Researcher: The target is methionine--tRNA ligase, or possibly one domain of it, and the binder is a nanobody.

The target sequence is: MERINYEDFKKVNLKIATIRSAINIDKSKNLIKLQIDLGTEERQILAGIKQYYKPEDLVGKQIVVVTNLKPATLMGEKSDGMLLAADIDGEPILLNLDKPVPPGTEVK

The starting nanobody is: EVQLVESGGGVVQPGGSLRLSCAASGFTFSDYFMSWVRQAPGKGPEWVSSITDDGDVTYYADSVKGRFTISRDNSKNTLYLQMNSLRPEDTALYYCAREFTLYPGNIDKSSQGTLVTVSS

Predicted complex (target, then binder):
């Protein structure tokens, strides 16, 4: 197991976002388009969780997001962040908070 | 357990054609966007082509547009790259890659690579 310095971990900006909308992408069986609230801003992210989560069940959910990755564009849509999930044989399991926090709350 | 195994590389003359194959196992192939990447001798990796999970949309680097065709057969868990009108500058190690579902456009797993040499 390769070990990293704490300074390397500090480069990753993690925040709690609230999902405000979730919309299927017609030309992908796995991607969902999410509008997320980070408190001082809103962003769009794409996530390959459609087969495991219905869009209506995602609205209002709080998720952990990496906010300082370079944006990607896919299928004409911008993705400006990456949600974190536990990975069980390729199935993403979203992380939950034990109680709600304000959107944009830092994760350390 | 995730495995990507490519084949079809070799030596070909300029103007020739090759078809690369990439066999996937250990994951649900049809859930993932896939890519081909190449690395020429002494150079960094260069993205070549990508294809969506169901195969409906394809993307190409400008250097290969009109000459290369990416395709997939989800029933056979296989990715393909048809390379036509090959040029010496296409000489490279070609590898297939699985894109990360939580951050598409980025690679989470790749194969070892198959050498394509274009020379007279």
């Amino acid at each position: 197991m390769e070990r990293i310095n704490y300074e390397d971990f500090k480069k990753v900006n993690l925040k709690i976002a609230t999902i405000r909308s979730a919309i299927n992408i017609d030309k992908s069986k796995n991607l969902i388009k999410l509008q997320i609230d980070l408190g001082t801003e809103e962003r769009q992210i794409l996530a390959g969780i459609k087969q495991y989560y219905k869009p209506e069940d995602l609205v209002g959910k709080q998720i952990v997001v990496v906010t300082n990755l370079k944006p990607a564009t896919l299928m004409g849509e911008k993705s400006d962040g990456m949600l974190l999930a536990a990975d069980i044989d390729g199935e993403p399991i979203l992380l939950n908070l034990d109680k709600p926090v304000p959107p944009g709350t830092e994760v350390k | 357990e995730v495995q990507l195994v490519e084949s079809g590389g070799g030596v070909v003359q300029p103007g020739g054609s090759l078809r690369l194959s990439c066999a996937a196992s250990g994951f649900t192939f049809s859930d993932y966007f896939m890519s081909w990447v190449r690395q020429a001798p002494g150079k960094g990796p260069e993205w070549v082509s990508s294809i969506t999970d169901d195969g409906d949309v394809t993307y190409y680097a400008d250097s290969v547009k009109g000459r290369f065709t990416i395709s997939r057969d989800n029933s056979k868990n296989t990715l393909y790259l048809q390379m036509n009108s090959l040029r010496p500058e296409d000489t490279a190690l070609y590898y297939c890659a699985r894109e990360f579902t939580l951050y598409p456009g980025n690679i989470d797993k790749s194969s070892q690579g198959t050498l394509v040499t274009v020379s007279s």

What does the site look like?

Modeller: It is mostly loops, with some strand residues. It includes the target's K27 to L31 loop, the region around G48, a stretch from L69 to L83, and residues from A85 to P92. Numbering runs sequentially along each chain, with no antibody scheme. Every structure and every effect on binding here comes from computation, and none is measured. Each design is compared with the template, meaning the best design so far.

Researcher: What does Y103H do in the nanobody's CDR3 loop?

Modeller: It is predicted to weaken binding. Y103 lies against target L69, G81 and M82 and hydrogen-bonds to the backbone of K70. The histidine design has no reliable pose, so it is only an inference that a smaller, more polar ring suits this patch less well.

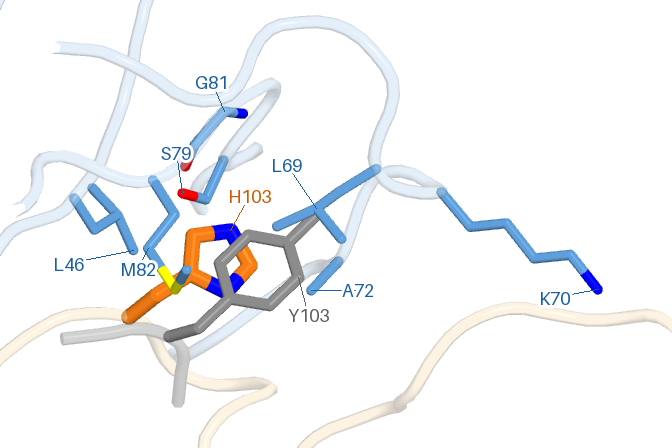
Y103H near target L69, K70, G81 and M82, with the old side chain gray, the new one orange and target residues blue. Here and below, any dashes link polar atoms that lie close in one sampled model; only those that persist from model to model count as bonds in the text.

Researcher: And T101Y, in the same loop?

Modeller: Predicted binding strengthens, and this design becomes the template. Both residues make a backbone-to-backbone hydrogen bond with target G48, but tyrosine also rests against G48, G90 and P92. The ring probably helps by covering surface that threonine cannot reach. Binder L102 also gains contact with target M82.

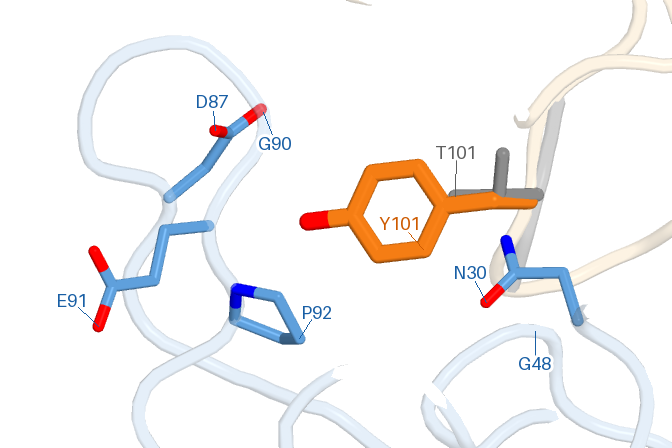
T101Y beside target G48, G90 and P92.

Researcher: What about Y32T, in CDR1?

Modeller: That is expected to weaken binding greatly, so Y32 stays. The tyrosine only grazes target G90, and the variant cannot be placed with confidence, so the contacts do not explain the loss. The ring may support the nanobody's own loops.

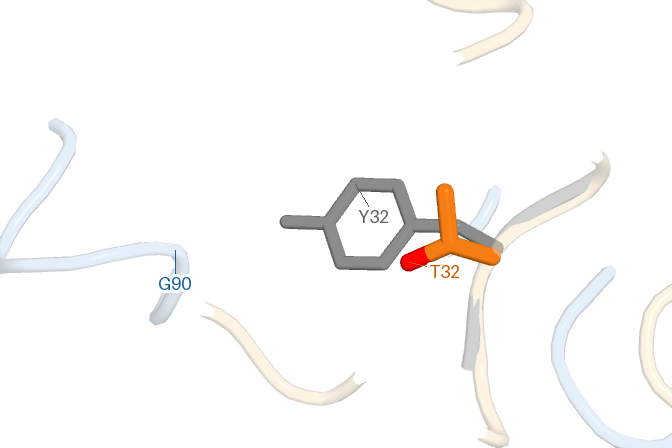
Y32T laid onto the template's pose, with target G90.

Researcher: How does S30D fare, also in CDR1?

Modeller: It strengthens predicted binding and joins T101Y in the template. Serine hydrogen-bonds to target K29, whereas aspartate forms a salt bridge with it, a plausible benefit of placing a negative charge beside lysine. Binder Y59 also picks up packing against target M75.

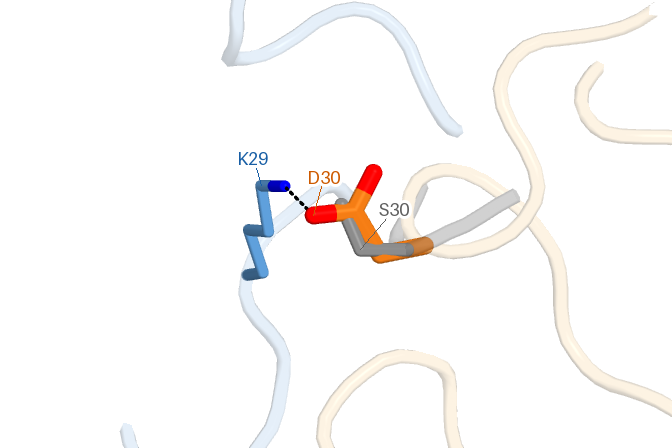
S30D next to target K29.

Researcher: What happens with D53T, in CDR2?

Modeller: Computed binding weakens sharply, and the template keeps D53. This aspartate fits against target S28 and K29, hydrogen-bonding to S28 and to the backbone of K29 and N30. The threonine design lacks a dependable pose. A neutral, branched side chain probably cannot replace a carboxylate that accepts several hydrogen bonds from one loop.

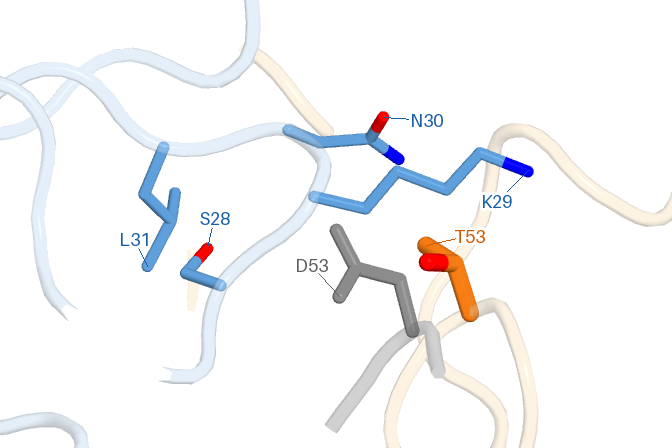
D53T with target S28, K29, N30 and L31.

Researcher: Back in CDR3, what does Y103T do?

Modeller: The prediction is weaker binding, so it is not kept. Threonine still touches target M82, but loses tyrosine's packing against L69 and G81 and its hydrogen bond to the K70 backbone. Together with the histidine result, this suggests that the patch prefers a large, mostly nonpolar ring.

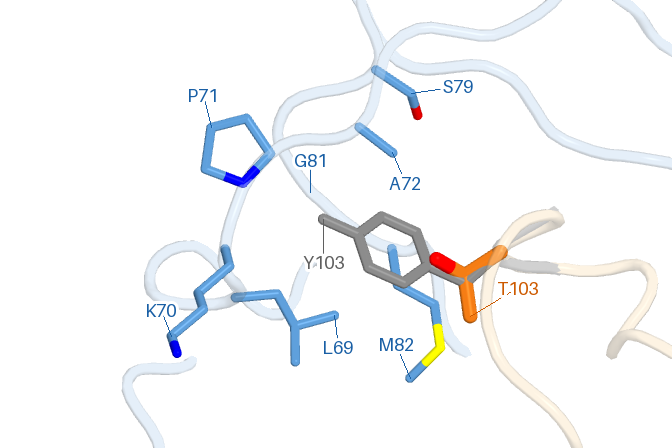
Y103T among target L69, K70, G81 and M82.

Researcher: Suppose D56N in CDR2 comes together with P104M in CDR3.

Modeller: The pair is predicted to weaken binding severely, and neither is carried forward. Binder D56 only brushes target K27, while P104 sits against target L31 and L74. Replacing proline could disturb that fit and loosen CDR3, but the variant's pose is uncertain and the two effects cannot be separated.

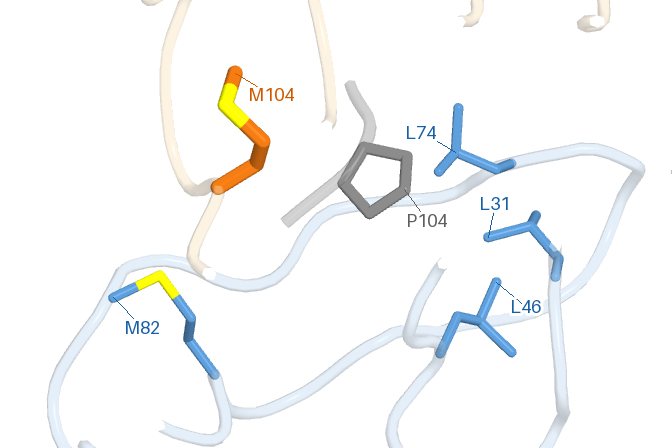
P104M laid onto the template's pose, near target L31, L46, L74 and M82.

Researcher: And D54L in CDR2 together with Y103F?

Modeller: Together they strengthen modelled binding, and both enter the template. D54 hardly reaches target K27, S28 and K29, whereas leucine settles against S28 and K29. F103 keeps the ring's contacts with target L69, G81 and M82 while giving up the hydrogen bond to K70, so the hydroxyl appears dispensable here. Elsewhere, binder V57, Y59 and L102 lose packing against target K27, M75 and M82, respectively. Neither mutation can take the credit alone.

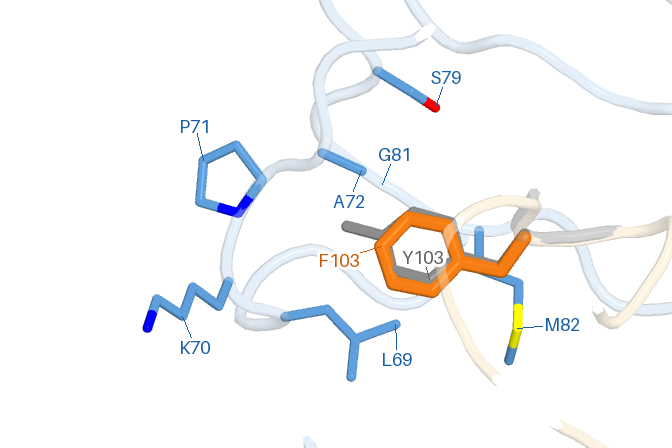
Y103F with target L69, K70, G81 and M82.

Researcher: What comes of changing two CDR3 neighbours, L102Y and F103S?

Modeller: Binding is expected to weaken greatly, so the template stands. L102 normally meets target L83, and F103 covers target L69, G81 and M82. No trustworthy pose emerges for the variant. Crowding from tyrosine, loss of the phenyl ring, or both could be responsible.

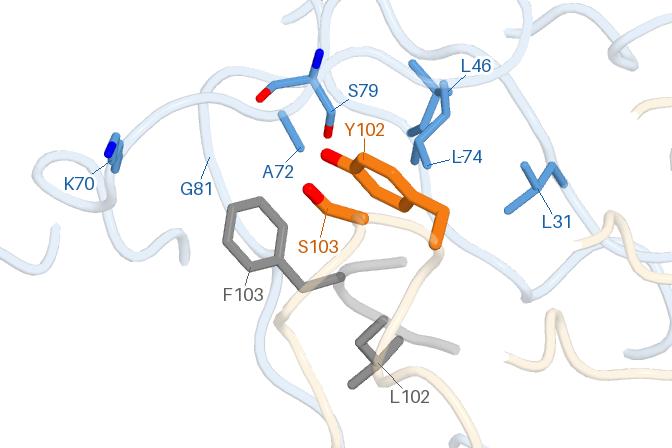
L102Y and F103S laid onto the template's pose, with target L31, L46, K70, A72 and G81.

Researcher: What if L102Y is paired with Y101H instead?

Modeller: This also weakens predicted binding by a wide margin and is set aside. In the current template, Y101 lies against target G48, D87, G90 and P92 and hydrogen-bonds to D87. Histidine retains only the backbone bond to G48. Y102 takes up packing against target D87 and P92 and a hydrogen bond to D87, but leucine's contact with L83 is gone. The new contacts apparently do not make up for those lost.

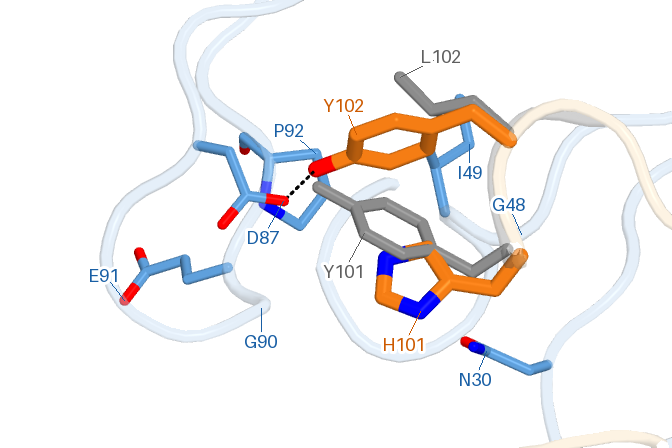
Y101H and L102Y near target G48, D87, G90 and P92.

Researcher: How about L102I on its own?

Modeller: It is predicted to weaken binding greatly, so leucine remains. Both isomers touch target L83, and the only contact lost is the packing of binder Y101 against target G48, which hardly explains so large an effect. Isoleucine branches closer to the backbone and may shift this part of CDR3.

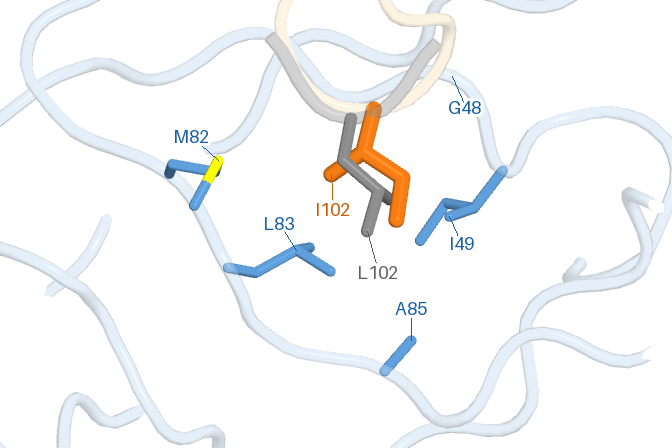
L102I among target G48, I49, M82, L83 and A85.

Researcher: What does the reversal D30S do in this template?

Modeller: Predicted binding is essentially unchanged, and the template retains D30. Serine trades the salt bridge and packing with target K29 for a hydrogen bond, while binder L102 regains contact with target M82. The earlier advantage of aspartate therefore seems to depend on the surrounding sequence.

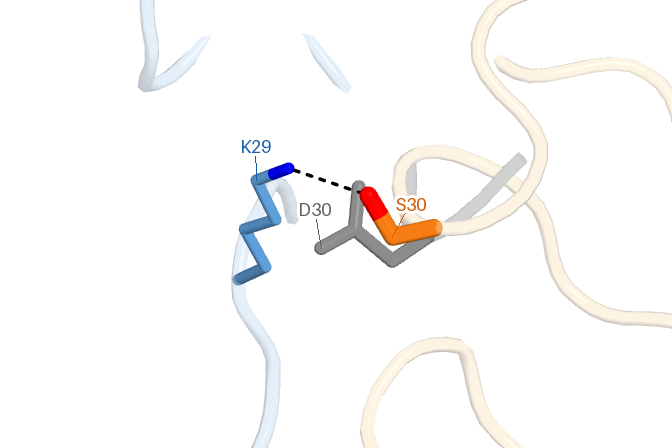
D30S beside target K29.

Researcher: What about F100W with G105L, both in CDR3?

Modeller: Modelled binding becomes far weaker, and both are dropped. F100 rests on target M82, and G105 just skims target L74. Both mutations add bulk, and losing glycine also restricts the backbone. Either could disrupt the loop, but with no reliable pose the cause stays open.

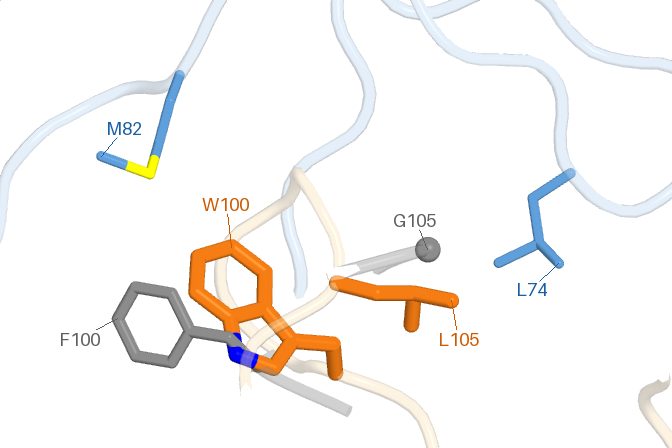
F100W and G105L with target L74 and M82.

Researcher: In CDR1, what is the effect of F33Y?

Modeller: A large weakening is predicted, so F33 is retained. Tyrosine keeps phenylalanine's contacts with target L31, L74 and M75 and adds a hydrogen bond to S28. Binder L102 and F103 gain contacts with target M82 and A72, respectively, but binder L54 loses target S28 and Y101 loses its hydrogen bond to target D87. These mixed changes do not clearly explain the size of the drop. Accommodating the hydroxyl may nudge the wider interface.

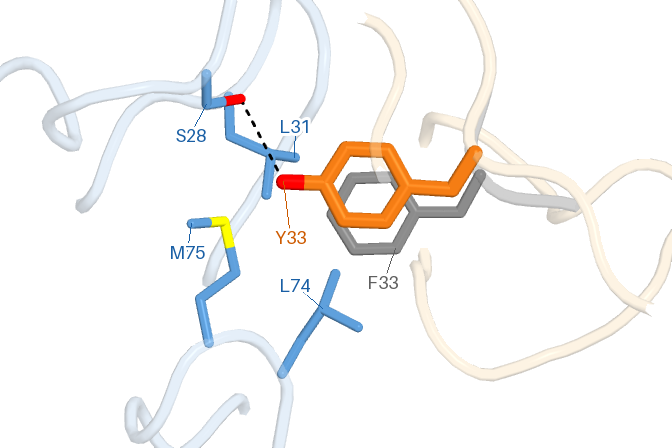
F33Y near target S28, L31, L74 and M75.

Researcher: And L54H, in CDR2?

Modeller: It weakens computed binding, leaving leucine in place. Both side chains lie against target S28 and K29, so the contacts alone give no reason. Leucine may be a better match for the hydrocarbon part of the lysine side chain.

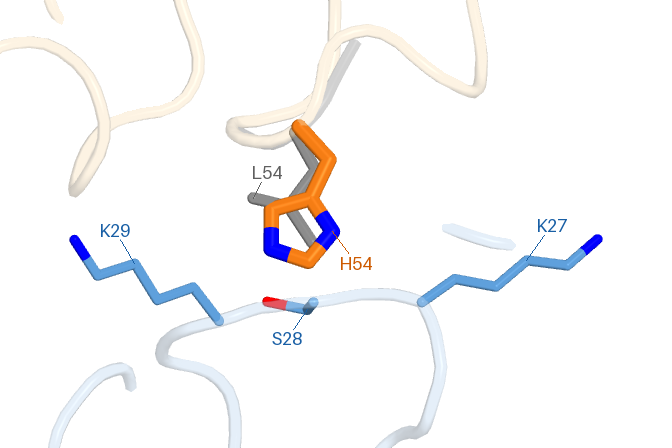
L54H alongside target K27, S28 and K29.

Researcher: How does F33Q compare with the template?

Modeller: Binding is expected to weaken, and the mutation is not adopted. Glutamine holds on to target L74 but loses L31 and M75. Binder Y59 gains packing against target M75, while binder L54 loses target S28. A flexible, polar amide probably covers this hydrophobic cluster less well than a phenyl ring.

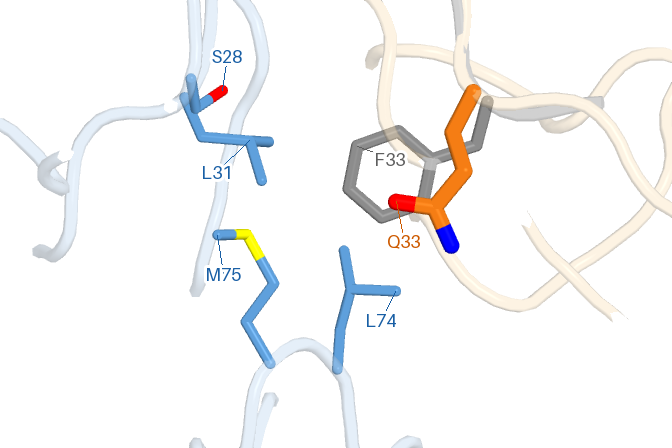
F33Q with target S28, L31, L74 and M75.

Researcher: What happens on restoring the starting residue with Y101T?

Modeller: Predicted binding weakens, so tyrosine stays. The backbone hydrogen bond to target G48 survives, but the packing against G48, D87, G90 and P92 disappears, along with the hydrogen bond to D87. This agrees with T101Y, so the tyrosine side chain is favored in both backgrounds.

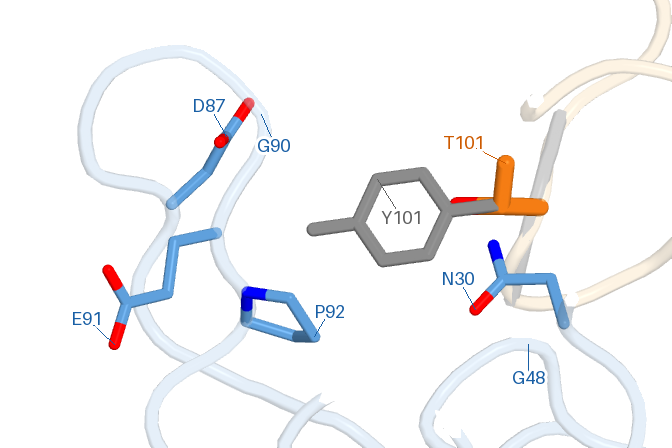
Y101T near target G48, D87, G90 and P92.

Researcher: And T52K in CDR2 combined with Y101N?

Modeller: That combination is predicted to weaken binding heavily, and the template is unchanged. T52 touches target M75, so lysine would bring a long, charged side chain to a nonpolar contact. Asparagine lacks the ring that Y101 lays against target G90 and P92. Both explanations are tentative, since the mutations come together and the variant has no dependable pose.

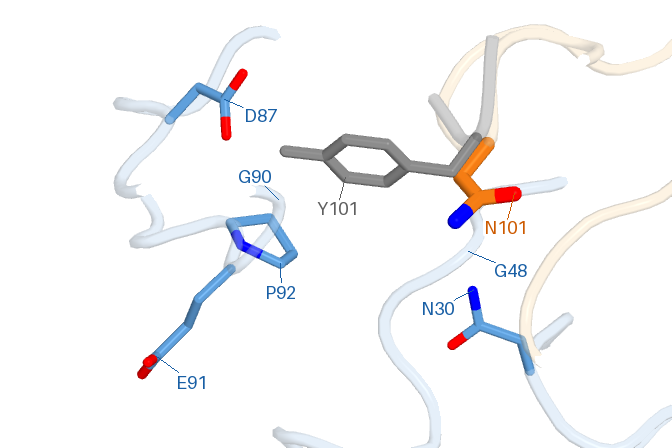
Y101N beside target G48, D87, G90 and P92.

Researcher: Which design is best overall?

Modeller: The one carrying S30D, D54L, T101Y and Y103F. It is predicted to bind far more strongly than the starting nanobody, with moderate confidence in the modelled interface.

Its sequence is: EVQLVESGGGVVQPGGSLRLSCAASGFTFDDYFMSWVRQAPGKGPEWVSSITDLGDVTYYADSVKGRFTISRDNSKNTLYLQMNSLRPEDTALYYCAREFYLFPGNIDKSSQGTLVTVSS

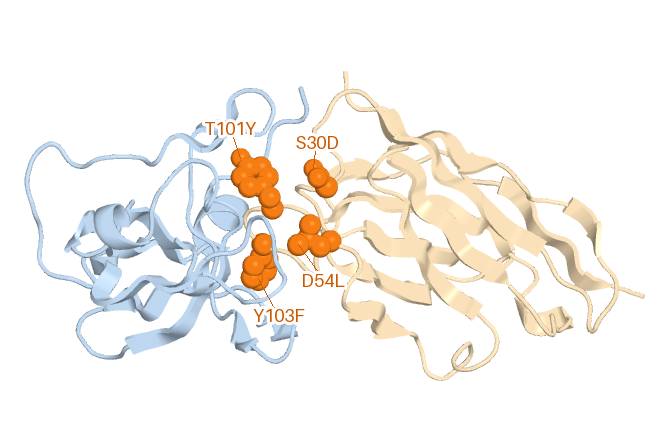
The whole final complex, with the target pale blue, the binder pale orange and side chains that differ from the start as orange spheres.

Researcher: What does this target want from a binder?

Modeller: In CDR3, the predictions favor tyrosine at 101, reaching across target G48, D87, G90 and P92, leucine at 102 against target L83, and a six-membered aromatic ring at 103 over target L69, G81 and M82. In CDR1, they favor phenylalanine at 33 against target L31, L74 and M75.

For the target loop around K29, they favor aspartate at binder position 53 for hydrogen bonding and leucine at 54 for packing. Binder D30 and D31 form salt bridges with target K29, although serine serves about as well at 30 in the final design, and 31 is never varied. Binder T52, F100, P104 and G105 seem worth keeping, but that evidence comes only from paired mutations.

The predictions disfavor smaller, polar replacements for the binder's rings at 32, 33, 101 and 103, and threonine at 53. They also argue against F33Y and L102I, which show that a similar side chain can keep its contacts and still carry a large predicted cost.